Substitutions in a nanobody against a helix-turn-helix regulator

The target is a helix-turn-helix transcriptional regulator from Ligilactobacillus saerimneri, or possibly one domain of it.

Target sequence: MNTWDDLLKNQTALTKEEVYIIDSLSSLVVQRIKRGITQAELAKQMGMSQSQLARLENLDYFPEITMLYKYTAGLAAQIENNKKI

The binder is a 124-residue nanobody with three binding loops, CDR1 to CDR3.

Starting binder sequence: QVQLVESGGGLVQAGGSLTLSCVASGRTFRKYAFGWFRQAPGKEREFVAAIGGFSGRTNYADSVKGRFTISRDDAKNTVYLQMNSLKPEETAVYYCAATKVTAAFSDEELYQYWGQGTQVTVSS

Folding the sequences together gives this model.
Amino acid sequence: MNTWDDLLKNQTALTKEEVYIIDSLSSLVVQRIKRGITQAELAKQMGMSQSQLARLENLDYFPEITMLYKYTAGLAAQIENNKKI
Amino acid sequence: QVQLVESGGGLVQAGGSLTLSCVASGRTFRKYAFGWFRQAPGKEREFVAAIGGFSGRTNYADSVKGRFTISRDDAKNTVYLQMNSLKPEETAVYYCAATKVTAAFSDEELYQYWGQGTQVTVSS
Repeated sequence: MNTWDDLLKNQTALTKEEVYIIDSLSSLVVQRIKRGITQAELAKQMGMSQSQLARLENLDYFPEITMLYKYTAGLAAQIENNKKI
Repeated sequence: QVQLVESGGGLVQAGGSLTLSCVASGRTFRKYAFGWFRQAPGKEREFVAAIGGFSGRTNYADSVKGRFTISRDDAKNTVYLQMNSLKPEETAVYYCAATKVTAAFSDEELYQYWGQGTQVTVSS
């Protein structure tokens, strides 16, 4: 986990990779919201608590790219689970 | 918690220009995305422009592209909307909004914090 203090201390622009991660996570969060998937449901699929997911979505820290993959996989799993009513 | 206060609204002639300001209180200004929305009497609130957090990427409604510019000044915790070539149909209450989702999205349901609005009246 990278703190925002570490990334923003010098007021430098984010790298292209860091921008990609932030933009991608933001898009995934929008997808979760628009599909009506709760943080509790998604957190369960990701193997974390709802409070951990809330901190991630609030960008309380800079997420590593592996978290982007876990979010993506969790979202896909929950979408499939919702189809199996 | 974020509080938003808009200013800069008023009466302006068609074809004129106006700059709106939105001052945000809070420690995490840079990571929030900000948007401007407007609501004319009897109409639904509509998206105008947004600016992302860290990347500073912008998004504009088609009806305002080329005439409006959104910007942010992180040192002043302020978001601006420069409106040029104003049209009478752009008369509305303009709202500043903020979201923890750091990208510049147009969907108003993504915005958690809202100002009280500032009136813009464009006379013909």

The site on the target takes in helical residues L8, Q11, T12, V19, I22, D23, S26, S27, V29, V30, I33, K34, E57 and N58, and loop residues L14, L59 and D60. Numbering is sequential along each chain and follows no antibody scheme.

All structures and outcomes here are computed, and none has been confirmed by experiment. Each mutant carries substitutions in the binder and is compared with the template, the best design so far, which at first is the starting sequence.

1. Q: The starting binder has no reliably modelled position on the target, so R57 in CDR2 has no assignable contacts. Will R57K let it engage the target more strongly? A: No, about as strongly, by prediction. Lysine preserves the positive charge and the binder's placement stays uncertain. The template is unchanged.

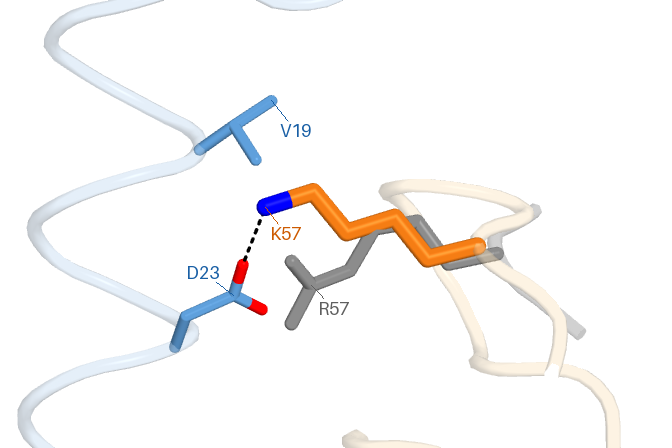
R57K is shown near target V19 and D23, with the old side chain gray, the new one orange and target residues blue. The close-ups each come from a single predicted structure, whose polar contacts are dashed; the text counts only contacts that most of the models share.

2. Q: R57L/L110P alters CDR2 and CDR3, where neither original residue has a dependable contact. Does this mutant retain less predicted affinity than the template? A: Yes, it retains less, and is dropped. The complex is still too uncertain for contacts to explain why. Losing a charge or constraining the backbone with proline could each matter.

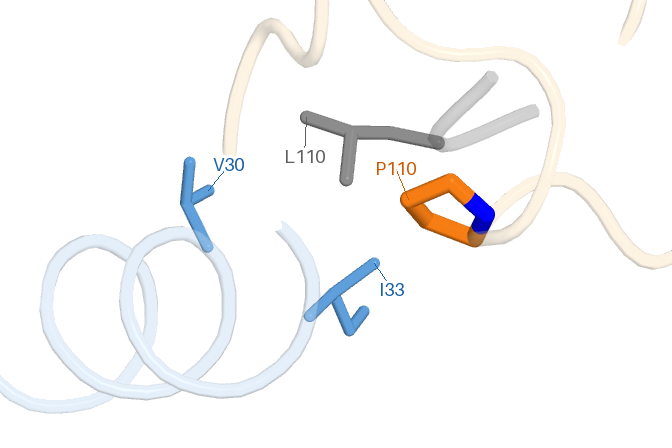
L110P is shown with target V30 and I33.

3. Q: A103I/F105V changes two CDR3 residues, both still without assignable contacts. Would it be worth keeping for binding purposes? A: Yes, predicted binding improves greatly, and this becomes the template. The binder now has a credible placement, with I103 lying against target D23, S26 and S27, and V105 grazing target V30. Isoleucine may supply surface that alanine lacks, and valine may fit more easily than phenylalanine, but their shares cannot be separated.

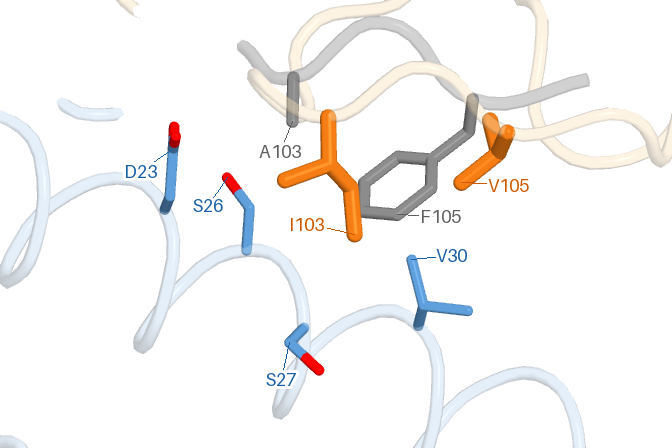
A103I/F105V is shown with target D23, S26, S27 and V30.

4. Q: Binder R27 in CDR1 forms a salt bridge with target D5, and K100 in CDR3 hydrogen-bonds to target N58. Is R27H/K100F a neutral change for binding? A: Yes, neutral in the prediction, and it is not adopted. H27 makes no lasting contact, while F100 rests on target V29. New nonpolar contact may offset the two lost polar links, or those links may contribute little.

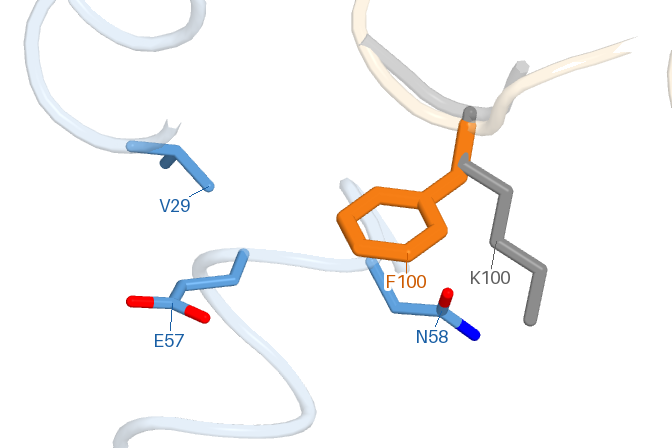
K100F is shown with target V29, E57 and N58.

5. Q: G53 in CDR2 has no persistent contact with the target. Would G53S be expected to raise or lower binding? A: Raise it, most likely, and it joins the template. S53 makes no steady contact either, although binder D107 now packs against target K34. The effect is presumably indirect, perhaps because serine limits a loop that glycine leaves flexible.

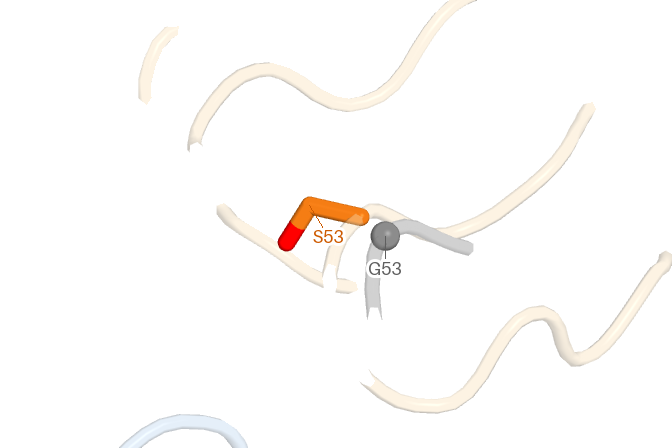
G53S is shown, with no target residue near enough to draw.

6. Q: K100I replaces the CDR3 lysine that hydrogen-bonds to target N58. Will it let the binder engage more strongly? A: No, less strongly in the model, so K100 stays. I100 only brushes target V29, E57 and N58. Binder R30 and K31 gain contacts with target L8 and W4, respectively, but in this template these apparently do not make up for trading a hydrogen bond for loose packing.

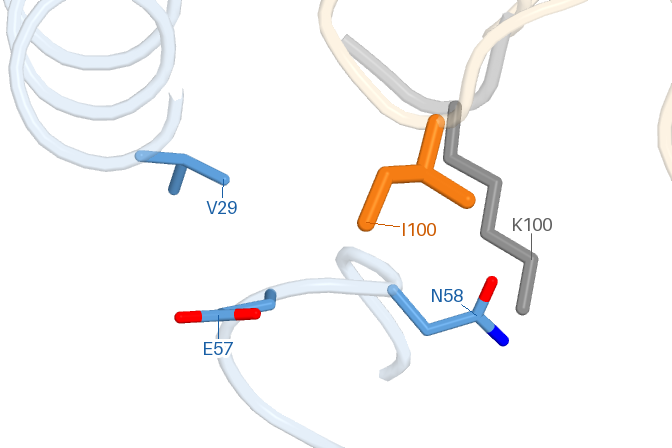
K100I is shown with target V29, E57 and N58.

7. Q: Binder I103 sits against target D23, S26 and S27. Does the I103L mutant retain less predicted affinity? A: No, it retains about the same, and I103 stays. Leucine covers the same three residues, and binder T28 picks up target L8. With identical size and similar chemistry, the two side chains seem interchangeable in this setting.

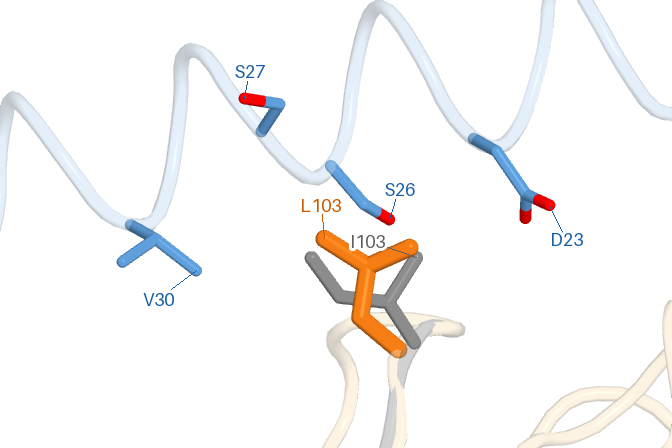
I103L is shown with target D23, S26, S27 and V30.

8. Q: S55 in CDR2 makes only light contact with target V19 and D23. Would S55L be worth keeping? A: No, predicted binding declines sharply, and it is discarded. L55 packs against target V19 and I22, but binder F54 loses V19, and binder R30 and K31 lose hydrogen bonds to the backbone of target T12 and N58. New contacts appear, including a salt bridge from binder R57 to target D23, yet the bulkier residue seems to push the binder into a poorer fit.

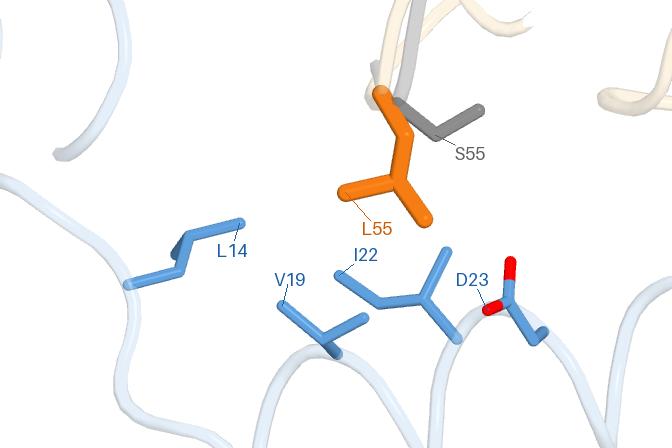
S55L is shown with target L14, V19, I22 and D23, the old binder overlaid on the new pose.

9. Q: L110 in CDR3 rests on target V30 and I33. Is L110I neutral for binding? A: No, it is predicted to be beneficial, and enters the template. I110 meets the same nonpolar pair, while binder K100 adds packing with target N58, and binder V101 with target S26. Branching closer to the backbone may help seat the whole loop.

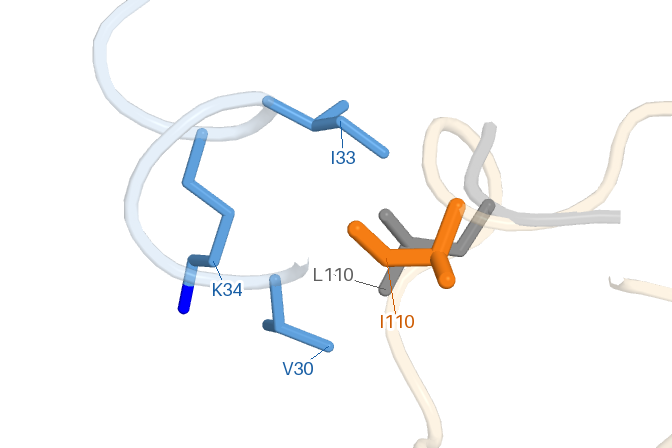
L110I is shown with target V30, I33 and K34.

10. Q: V101 in CDR3 contacts target S26, V29 and V30. Would V101L be expected to raise or lower binding? A: Neither; it would likely leave binding unchanged, so V101 remains. Leucine keeps S26 and V29 but misses V30, and binder F54 loses target V19. Binder K31 and T102 gain hydrogen bonds to the backbone of target L59 and I22, so gains and losses plausibly cancel.

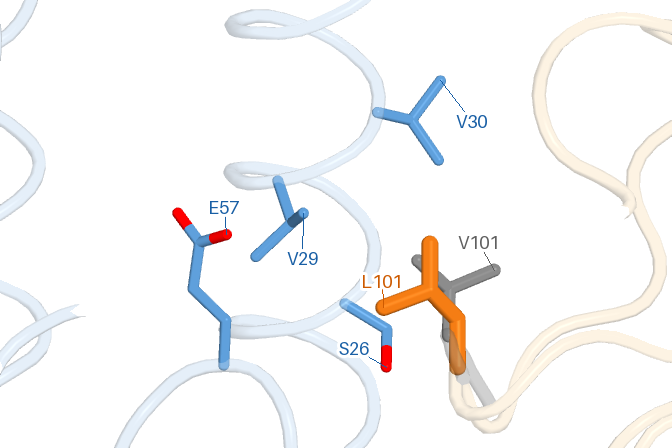
V101L is shown with target S26, V29, V30 and E57.

11. Q: A33S/V101L changes a CDR1 alanine with no stable target contact and the valine lying on target S26, V29 and V30. Will the binder engage more strongly? A: No, about as strongly, by prediction, and the template stands. S33 makes no stable contact, L101 again lacks V30, and binder T102 again bonds to the backbone of target I22. The added hydroxyl appears to contribute little.

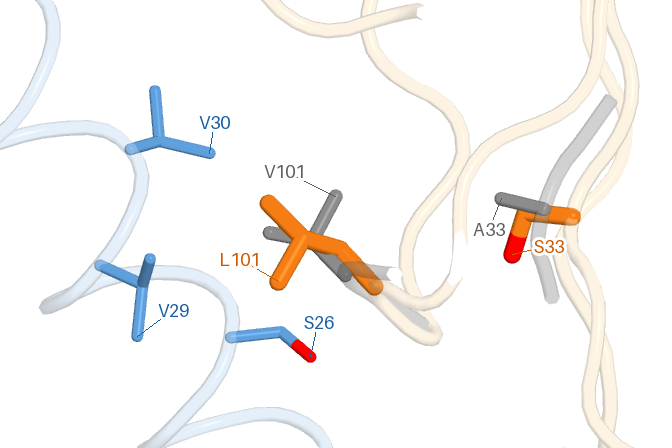
The V101L part of A33S/V101L is shown with target S26, V29 and V30.

12. Q: Binder F34 in CDR1 has no lasting contact with the target. Does the F34M mutant retain less predicted affinity? A: No, it retains about the same, and is not carried forward. M34 also stays out of the interface, though binder V105 now packs against target V30. This position usually faces a nanobody's core, where methionine can plausibly stand in.

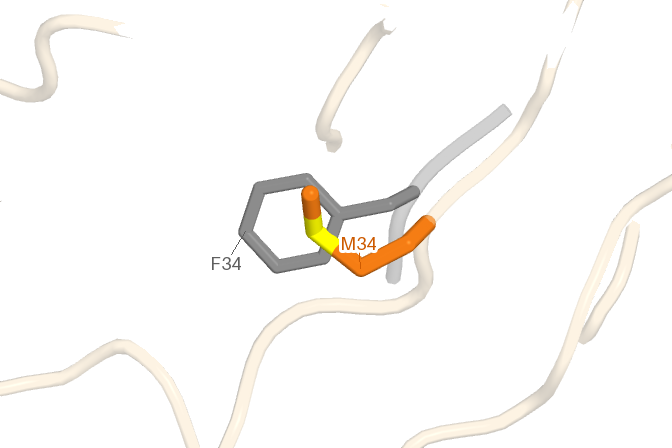
F34M is shown, with no target residue within drawing range.

13. Q: F54 in CDR2 nestles among target L8, L14, V19 and I22. Would F54M be worth keeping? A: No, computed binding declines with it, and F54 stays. Methionine holds V19 and I22 and reaches target W4 and D23, but gives up both leucines. A broad, rigid ring probably fills this hydrophobic patch better than a thin, flexible chain.

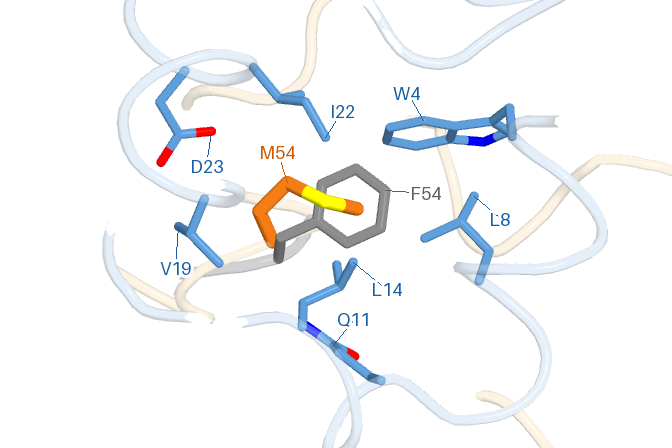
F54M is shown with target W4, L8, Q11, L14, V19, I22 and D23.

14. Q: I103R puts a positive charge in place of the isoleucine touching target D23, S26 and S27. Is it neutral for binding? A: No, it is predicted to be highly detrimental, and is rejected. R103 still lies on S26 and S27, and forms both a salt bridge with D23 and a hydrogen bond to its backbone. However, binder T102 loses its own hydrogen bond to D23. Arginine may displace a better partner while being costly to strip of water.

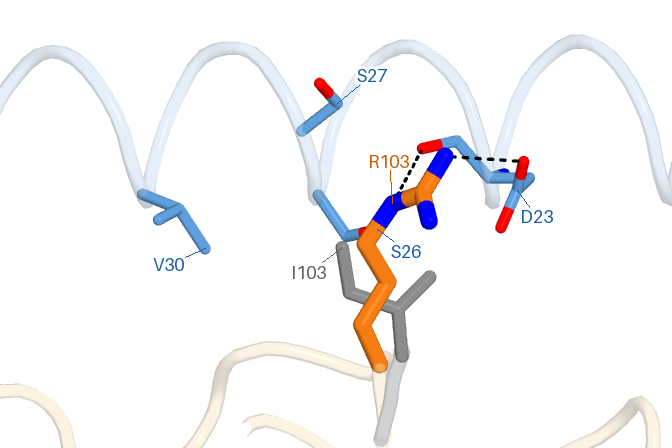
I103R is shown with target D23, S26, S27 and V30.

15. Q: Binder V101 contacts target S26, V29 and V30, and I103 contacts target D23, S26 and S27. Would V101L/I103L be expected to raise or lower binding? A: Lower it, most likely, so neither is kept. L101 misses V30, L103 keeps its partners, and binder K31 bonds to the backbone of target L59. The contacts do not explain the decline. Each substitution is tolerated alone, I103L on an earlier template, so the loop may need at least one of these β-branched residues to hold its shape.

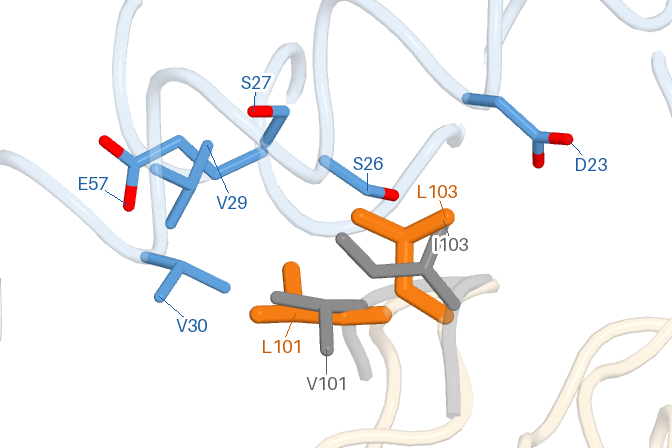
V101L/I103L is shown with target D23, S26, S27, V29, V30 and E57.

16. Q: T102 in CDR3 packs against target I22 and hydrogen-bonds to target D23 and S26, with a further bond from its backbone to S26. Will T102F let the binder engage more strongly? A: No, far less strongly in the model, so T102 stays. F102 touches target I22 and L59 but makes none of those bonds, and binder K100 loses its hold on target N58. A new salt bridge from binder R57 to target D23 does not compensate. This spot seems to need a small residue with a hydroxyl.

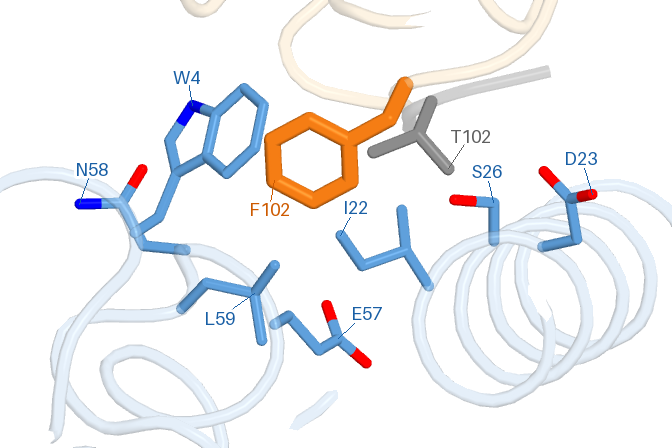
T102F is shown with target W4, I22, D23, S26, E57, N58 and L59.

17. Q: V101L/A104P changes the valine on target S26, V29 and V30 and a CDR3 alanine with no steady contact. Does this mutant retain less predicted affinity? A: No, it retains about the same, and the template is unchanged. P104 has no steady contact either. L101 again misses V30, with binder K31 and T102 bonding to the backbone of target L59 and I22. The loop apparently accommodates proline without profiting from it.

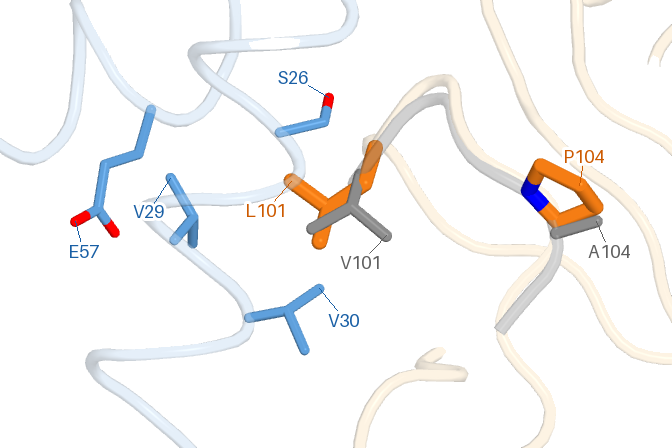
The V101L part of V101L/A104P is shown with target S26, V29, V30 and E57.

18. Q: V101R replaces the same valine, which packs against target S26, V29 and V30. Would it be worth keeping? A: No, predicted binding declines, and it is set aside. R101 keeps V29 and V30 and hydrogen-bonds to the backbone of target E57, while binder V105 gains target V30. But R101 leaves S26, and binder K100 loses its bond to target N58. A long, charged chain probably suits this largely nonpolar spot less well than valine or leucine.

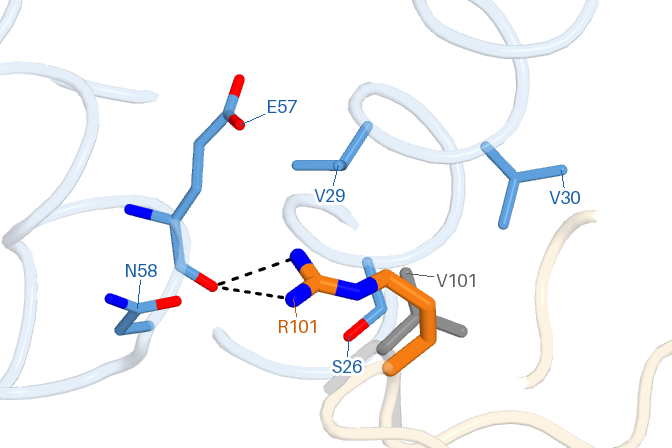
V101R is shown with target S26, V29, V30, E57 and N58.

19. Q: Binder A33 has no stable target contact, while K100 both hydrogen-bonds to and packs against target N58. Is A33S/K100I neutral for binding? A: Yes, neutral by prediction, and it is not adopted. S33 still makes no stable contact, I100 packs against target N58 and L59, and binder V101 loses target V29. Closer packing may explain why isoleucine fares better than in mutant 6, but both A33S and the template's L110I distinguish the two cases.

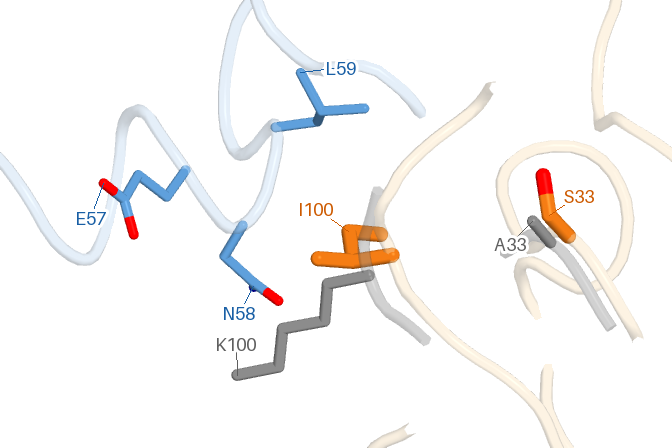
The K100I part of A33S/K100I is shown with target E57, N58 and L59.

The best design overall is mutant 9, which carries G53S/A103I/F105V/L110I. It has a confidently modelled interface and is predicted to bind far better than the starting nanobody.

Final binder sequence: QVQLVESGGGLVQAGGSLTLSCVASGRTFRKYAFGWFRQAPGKEREFVAAIGSFSGRTNYADSVKGRFTISRDDAKNTVYLQMNSLKPEETAVYYCAATKVTIAVSDEEIYQYWGQGTQVTVSS

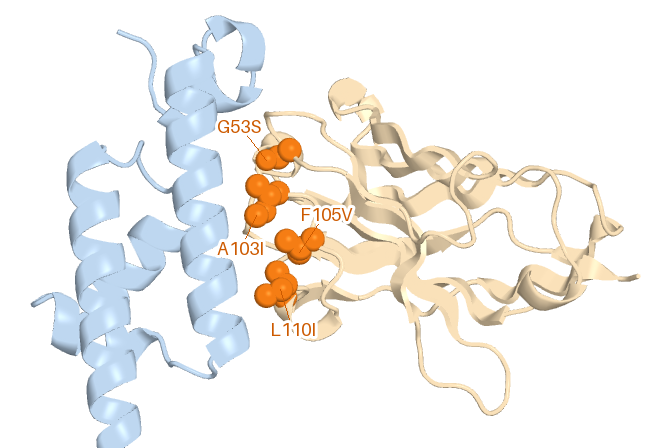
The final complex is shown with the target pale blue, the binder pale orange and side chains that differ from the start as orange spheres.

Against this target, the predictions favor an interface carried mainly by CDR3. They favor a small hydroxyl-bearing T102 bonded to target D23 and S26, flanked by medium-sized nonpolar residues: V101 on target S26, V29 and V30, and I103 on target D23, S26 and S27. Isoleucine is preferred at 110, against target V30 and I33, and valine at 105 is supported only together with I103. K100 bonds to target N58, though it is replaceable in some combinations, and D107 forms a salt bridge with target K34.

In CDR2, the predictions favor aromatic F54 in the patch formed by target L8, L14, V19 and I22, with serine on either side. CDR1 adds R30 against target L8 and K31 bonded to the backbone of target N58. The changes to avoid, by prediction, are bulk at binder positions 55 and 102, arginine at 101 or 103, methionine at 54, and leucine at both 101 and 103, since a new contact can cost more than it brings when it disturbs those already in place.